# Fitting antibody side chains to an acidic protein surface

How does an antibody grip a surface crowded with carboxylates? Aspartate and glutamate are well hydrated, so covering them carries a cost that new interactions must repay. The site here mixes such acids with a few basic and nonpolar side chains. It belongs to a transcription regulator AsnC/Lrp ligand binding domain-containing protein from the Asgard group.

Target sequence: MITAFVSLSVAPGSDEDIVKKVINDSIVSEAWLTTGEFDVLLILVAHDAEQVNDYVSKNLRELEDVIRIVVTFGLESIRRVS

Starting antibody Fv: VH: EVQLVQSGAEVKKPGESLKISCKGSGYSITDYRMGWVRQMPGKGLEWMGIISPTTLYARYSPSFQGQVTISADKSITTAYLQWSSLKASDTAMYYCARSPVKGLGGALDLWGQGTLVTVSS VL: DIVMTQTPLSSPVTLGQPASISCRSSQSLVDFNGRSRLSWLQQRPGQPPRLLIYEASKRFSGVPDRFSGSGAGTDFTLKISRVEAEDVGVYYCMQNMQRLATFGGGTKVEIK

All structures and binding effects here are computed, not measured. The prefixes H: and L: mark the antibody's heavy and light chains, and unprefixed residues belong to the target. Numbering is sequential along each chain. Each variant makes one swap in the template, the best design so far, and is compared with it.

## 1. Position H:33

Swapping H:arginine 33 to tyrosine is computed to be unfavorable. In the template, this CDR-H1 arginine forms salt bridges with Asp17 and Asp65, lies against Gly13 and Ser14, and hydrogen bonds to the Gly13 backbone. The variant cannot be placed reliably, but losing a positive charge between acids is a plausible cost.

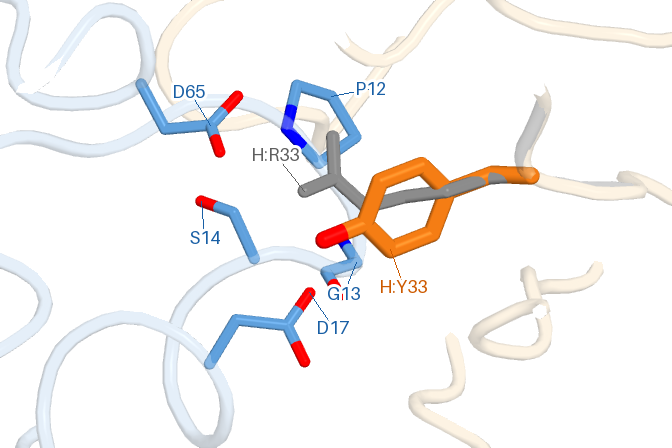
H:arginine 33 to tyrosine is overlaid on the template's pose near Gly13, Asp17 and Asp65, with the old side chain gray, the new one orange and target residues blue. Throughout, dashed lines are the polar contacts of just the one model drawn; the description keeps to bonds found in a majority of the models.

## 2. Position L:32

Changing L:phenylalanine 32 to aspartate is expected to help, and this variant becomes the template. The CDR-L1 phenyl ring rests against Arg61 and the stretch from Val66 to Ile69. Aspartate keeps the main-chain hydrogen bond with Ile67 and contact with Arg68, while adding a salt bridge to Arg61 and a hydrogen bond to the Ile69 backbone. These polar partners apparently outweigh the loss of the ring and of the L:Ser28 backbone bond to Arg68.

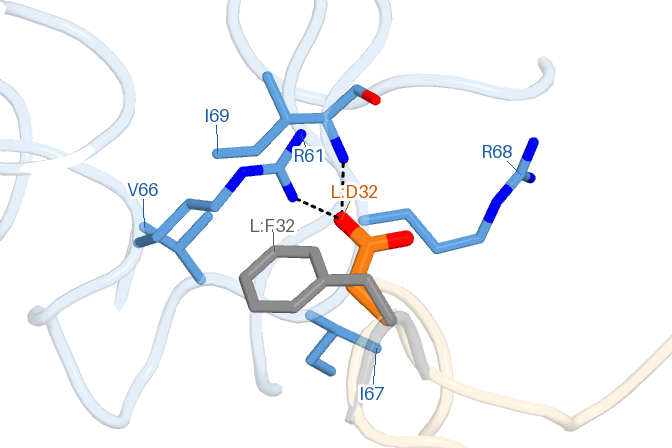
L:phenylalanine 32 to aspartate is shown beside Arg61, Ile67, Arg68 and Ile69.

## 3. Position H:33

On the new template, H:arginine 33 to tyrosine underperforms badly in silico. Again no dependable pose emerges. The aspartate at L:32 does not appear to compensate for removing the arginine that joins Asp17 and Asp65.

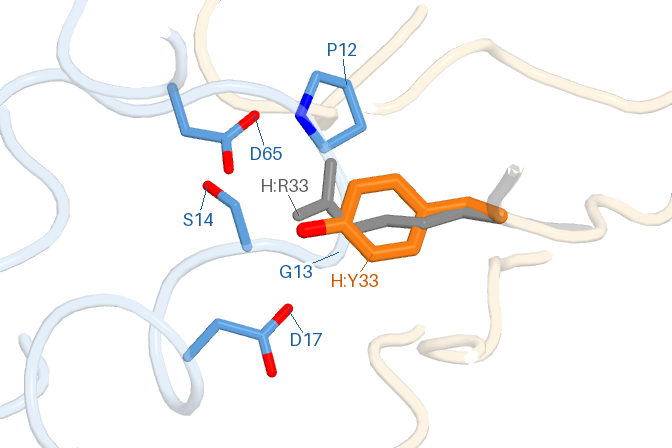
H:arginine 33 to tyrosine is superimposed on the template's pose near Gly13, Asp17 and Asp65.

## 4. Position H:54

The swap of H:threonine 54 to glutamate is computed to be neutral, so threonine stays. This CDR-H2 residue only grazes Asp17, and glutamate brings a like charge close to that acid. The lack of a clear penalty may reflect a solvent-exposed position.

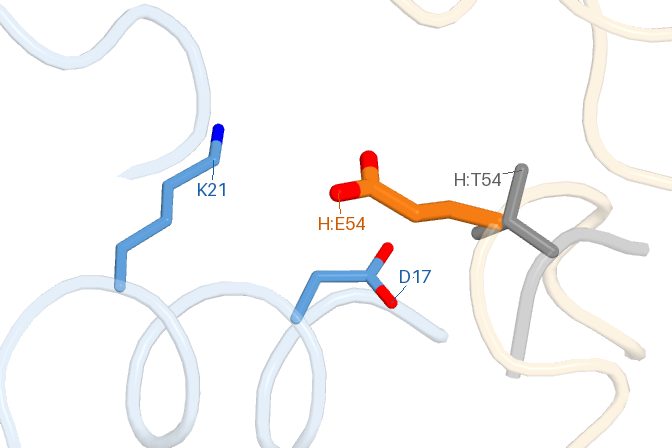
H:threonine 54 to glutamate appears with Asp17 and Lys21.

## 5. Position H:106

With H:glycine 106 to glutamine, the variant outperforms by a wide margin in silico and becomes the template. Glycine at this CDR-H3 position makes no lasting target contact, whereas glutamine reaches Asp65 with a hydrogen bond. The H:Gly103 backbone also gains a bond to Glu64, although L:Gln98 loses its packing against Glu37. The neutral amide probably helps secure the loop against these adjacent acids.

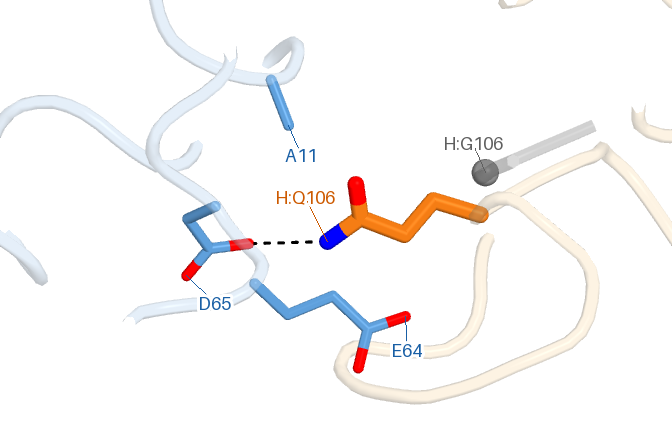
H:glycine 106 to glutamine is drawn with Ala11, Glu64 and Asp65.

## 6. Position H:33

Changing H:arginine 33 to histidine is expected to hurt greatly. Its modelled placement is too uncertain to assign contacts. Histidine is shorter than arginine and mostly uncharged at neutral pH, so it is probably a poor link between Asp17 and Asp65.

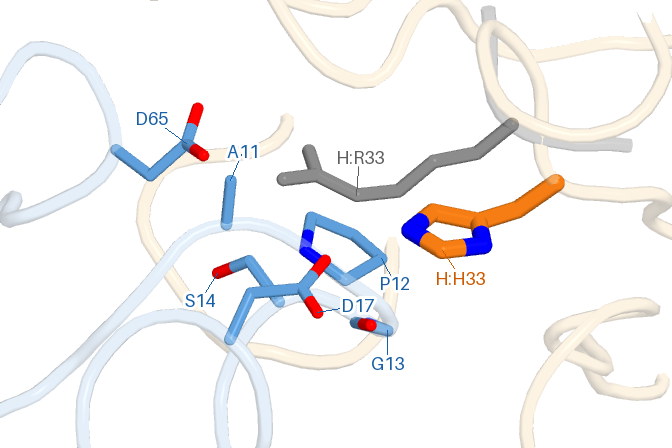
H:arginine 33 to histidine is shown near Gly13, Ser14, Asp17 and Asp65.

## 7. Position H:54

Swapping H:threonine 54 to arginine makes little difference in silico, and the template stands. Like threonine, arginine only brushes Asp17, and no salt bridge forms. Since neither charge matters much here, the position seems peripheral.

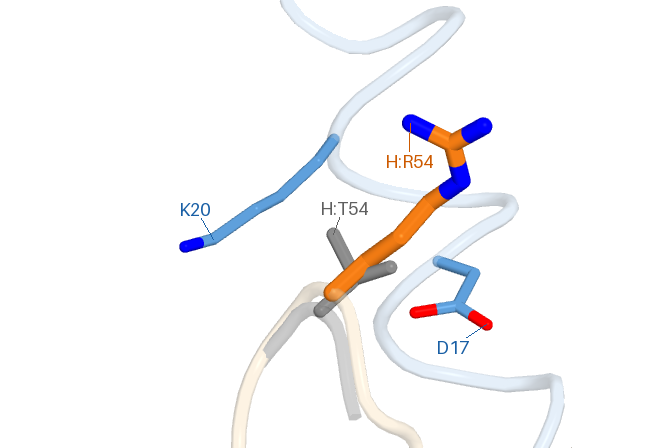
H:threonine 54 to arginine appears beside Asp17 and Lys20.

## 8. Position L:37

The swap of L:arginine 37 to tryptophan is computed to be strongly unfavorable. Either side chain touches Ile67, so the visible difference lies elsewhere in CDR-L1: L:Asp32 loses its hydrogen bonds to the Ile67 and Ile69 backbones and its contact with Arg68. The bulky indole may displace the loop, a reminder to inspect a swap's neighbors too.

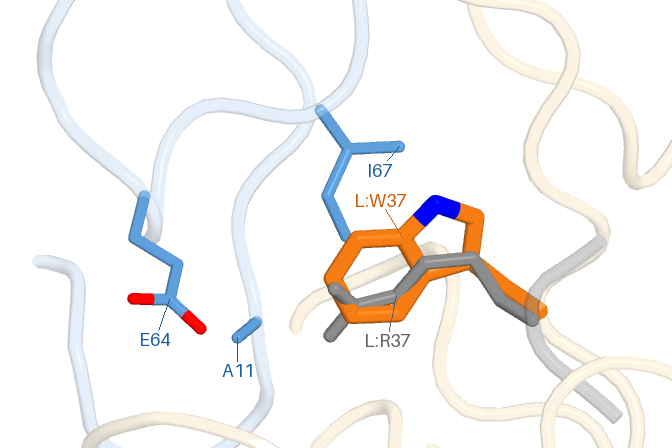
L:arginine 37 to tryptophan is drawn with Ala11, Glu64 and Ile67.

## 9. Position H:55

Changing H:threonine 55 to tyrosine is expected neither to help nor to hurt, and is not kept. Threonine in CDR-H2 sits against Glu16 and Asp17, while tyrosine meets Asp17 and Lys20. The ring seems to trade one patch of helix for a comparable one.

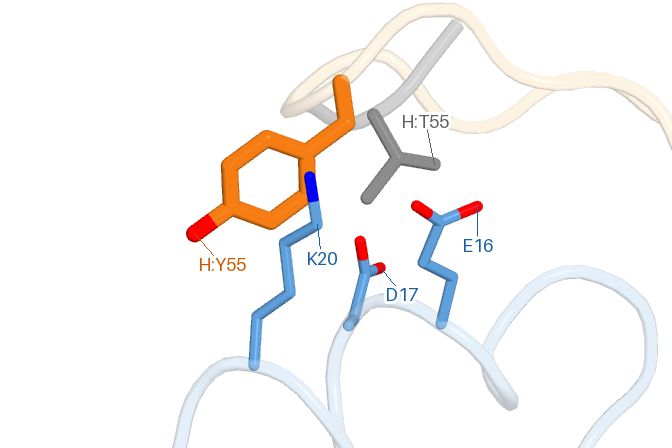
H:threonine 55 to tyrosine is shown with Glu16, Asp17 and Lys20.

## 10. Position L:98

The variant carrying L:glutamine 98 to tyrosine underperforms in silico. Glutamine in CDR-L3 hydrogen bonds to the Glu37 backbone, but tyrosine merely skims Val10 and Pro12. Among other shifts, L:Arg99 loses its main-chain bond with Val10 and L:Met97 leaves Arg68. New contacts, including bonds from L:Arg37 to the Glu64 backbone and L:Arg99 to the Phe38 backbone, apparently fail to compensate.

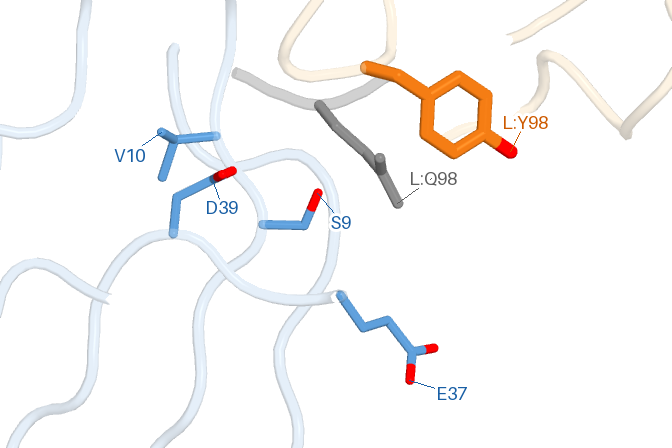
L:glutamine 98 to tyrosine appears near Ser9, Val10, Glu37 and Asp39.

## 11. Position H:33

Swapping H:arginine 33 to lysine is computed to be highly unfavorable. Lysine keeps the Asp65 salt bridge and touches Gly13, but loses Asp17 and Ser14, and its hydrogen bond moves to the Pro12 backbone. Charge alone therefore seems insufficient. Arginine's broad guanidinium group can engage Asp17 and Asp65 together, which may explain why tyrosine, histidine and lysine all fall short.

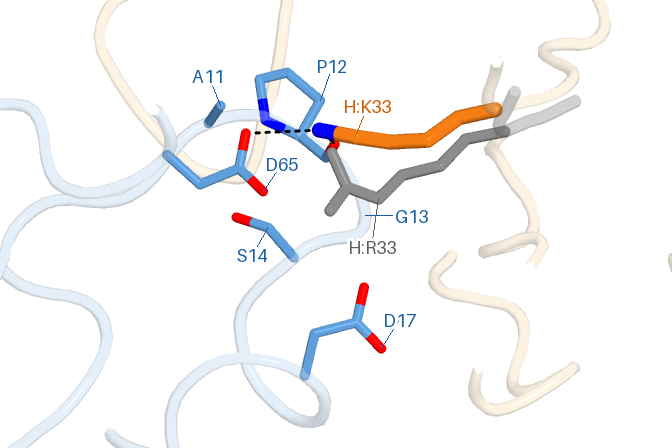
H:arginine 33 to lysine is drawn with Pro12, Gly13, Asp17 and Asp65.

## 12. Position H:57

With H:tyrosine 57 to asparagine, the computed result is about level, so tyrosine remains. Asparagine preserves this CDR-H2 position's contact with Glu16 and adds a hydrogen bond to it, while H:Thr55 loses its packing against Asp17. Gain and loss may cancel.

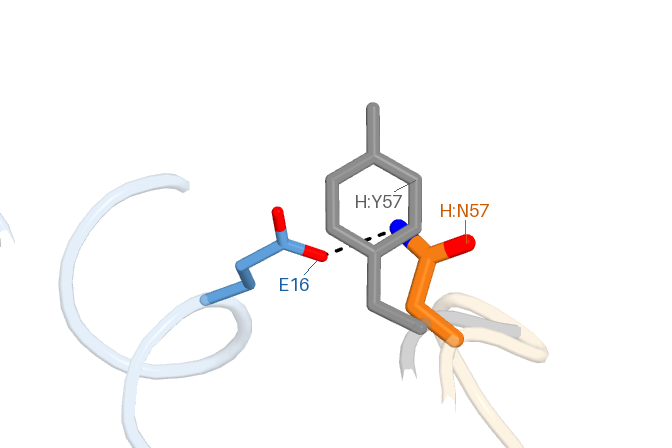
H:tyrosine 57 to asparagine is shown next to Glu16.

## 13. Position L:98

Changing L:glutamine 98 to arginine is roughly neutral in silico and is not adopted. Arginine retains the Glu37 backbone bond, adds others to the Gly36 and Phe38 backbones, touches Ser9 and forms a salt bridge with Asp39. The cost of dehydrating and ordering a long, charged side chain may offset these gains. Unlike tyrosine, both tolerated residues bond to Glu37.

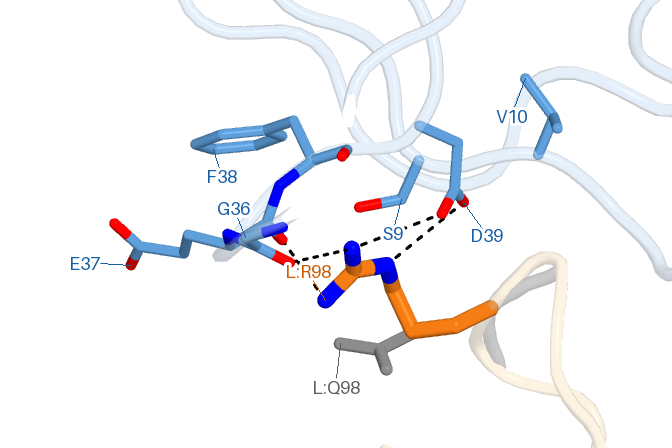
L:glutamine 98 to arginine appears with Ser9, Gly36, Glu37, Phe38 and Asp39.

## 14. Position H:59

The swap of H:arginine 59 to threonine is computed to be favorable and enters the template. This CDR-H2 arginine forms salt bridges with Asp15 and Glu16, whereas threonine hardly reaches Gly13 and Asp15. The contacts do not explain the improvement. One possibility is that a small, neutral residue sits more comfortably near L:Arg99, which also pairs with Asp15.

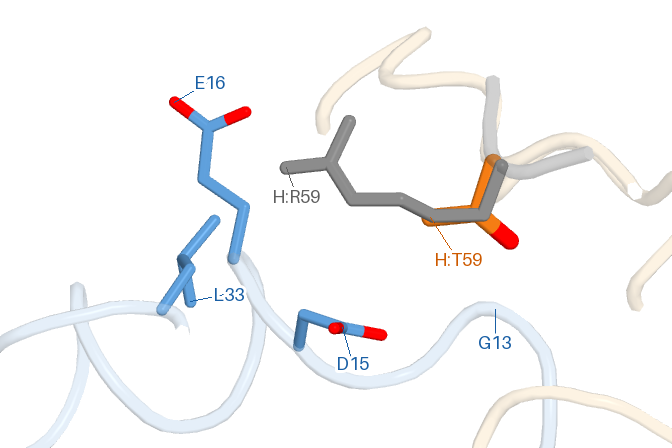
H:arginine 59 to threonine is drawn with Gly13, Asp15, Glu16 and Leu33.

## 15. Position H:103

Swapping H:glycine 103 to proline is expected to hurt severely. Glycine in CDR-H3 bonds to Glu64 through its backbone, and proline, which has no amide hydrogen, loses that bond. The H:Gln106 bond to Asp65 also disappears, as do those from L:Arg99 to the Thr34 and Asp39 backbones. New bonds elsewhere, to Gly13, Asp15 and Gly36, seem inadequate replacements.

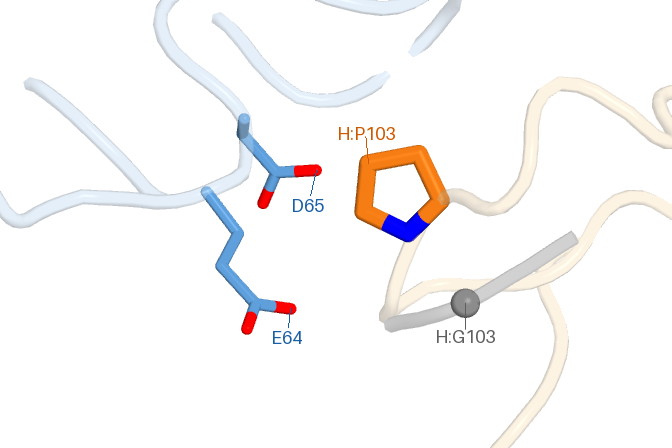
H:glycine 103 to proline is shown beside Glu64 and Asp65.

## 16. Position H:103

The variant with H:glycine 103 to lysine underperforms sharply in silico. The backbone bond to Glu64 survives, and H:Leu104 and H:Thr59 gain contacts, but H:Ile50 leaves Pro12. As with proline, H:Gln106 loses its bond to Asp65 and L:Arg99 its bond to Thr34. These shared losses suggest that glycine permits a loop shape that neither replacement preserves.

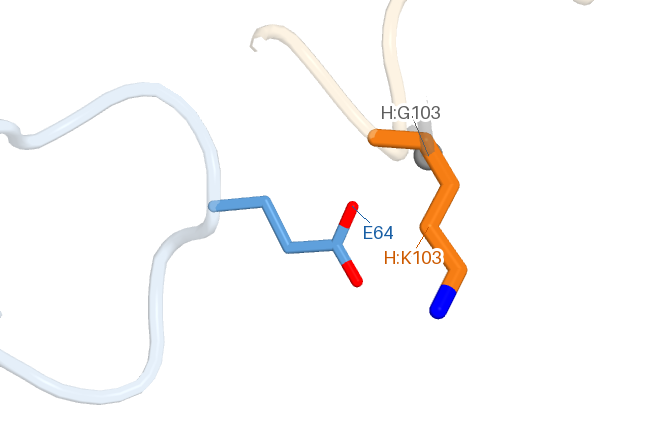
H:glycine 103 to lysine appears next to Glu64.

## 17. Position H:59

Changing H:threonine 59 to asparagine has no clear computed effect, so threonine stays. Asparagine turns glancing contacts into hydrogen bonds with the Gly13 backbone and Asp15. These may simply replace bonds to water, leaving either compact, neutral residue similarly suitable.

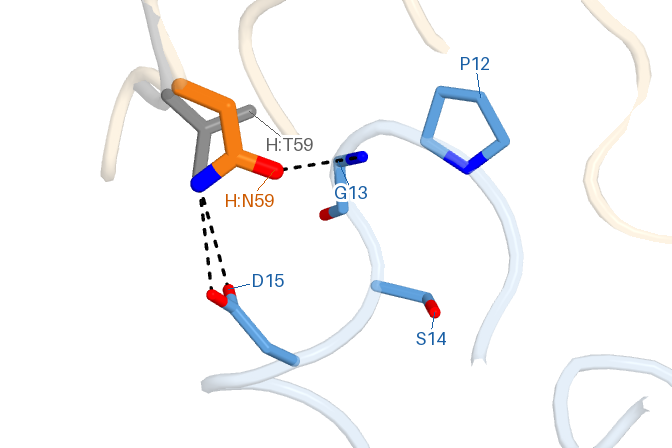
H:threonine 59 to asparagine is drawn with Pro12, Gly13, Ser14 and Asp15.

## What this target wants from a binder

The best design is variant 14, which combines L:phenylalanine 32 to aspartate, H:glycine 106 to glutamine and H:arginine 59 to threonine. It far outperforms the starting antibody in silico, and its interface is predicted with confidence.

Final sequence: VH: EVQLVQSGAEVKKPGESLKISCKGSGYSITDYRMGWVRQMPGKGLEWMGIISPTTLYATYSPSFQGQVTISADKSITTAYLQWSSLKASDTAMYYCARSPVKGLGQALDLWGQGTLVTVSS VL: DIVMTQTPLSSPVTLGQPASISCRSSQSLVDDNGRSRLSWLQQRPGQPPRLLIYEASKRFSGVPDRFSGSGAGTDFTLKISRVEAEDVGVYYCMQNMQRLATFGGGTKVEIK

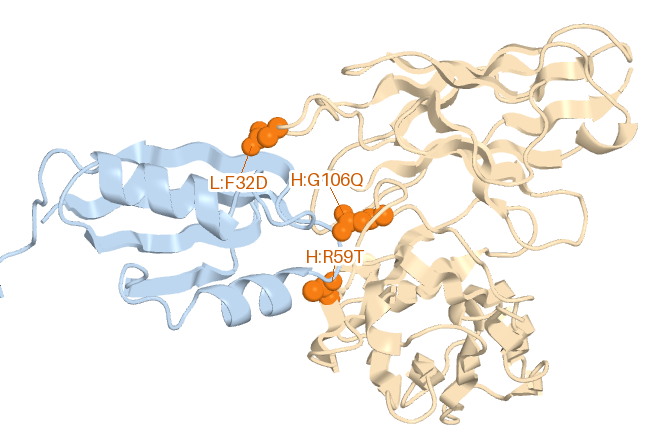
The whole complex shows the target in pale blue and the antibody in pale orange, with side chains that differ from the start as orange spheres.

The predictions favor precisely placed polar groups over added positive charge in general. On the heavy chain, they favor arginine at H:33 to span Asp17 and Asp65, glutamine at H:106 to bond with Asp65, and glycine at H:103 beside Glu64. A compact, neutral residue, threonine or asparagine, suits H:59.

On the light chain, they favor aspartate at L:32 facing Arg61, arginine over tryptophan at L:37, and glutamine or arginine at L:98 to reach the Glu37 backbone. In the model, L:Arg99 pairs with Asp15 and Asp39, H:Ile50 covers Pro12 and L:Met97 meets Ile67, though no swap tests these residues.

Positions H:54, H:55 and H:57 tolerate the swaps tried without predicted gain. The computations argue against replacing H:Arg33, even with lysine, against giving up H:Gly103, and against large aromatic rings at L:32, L:37 or L:98.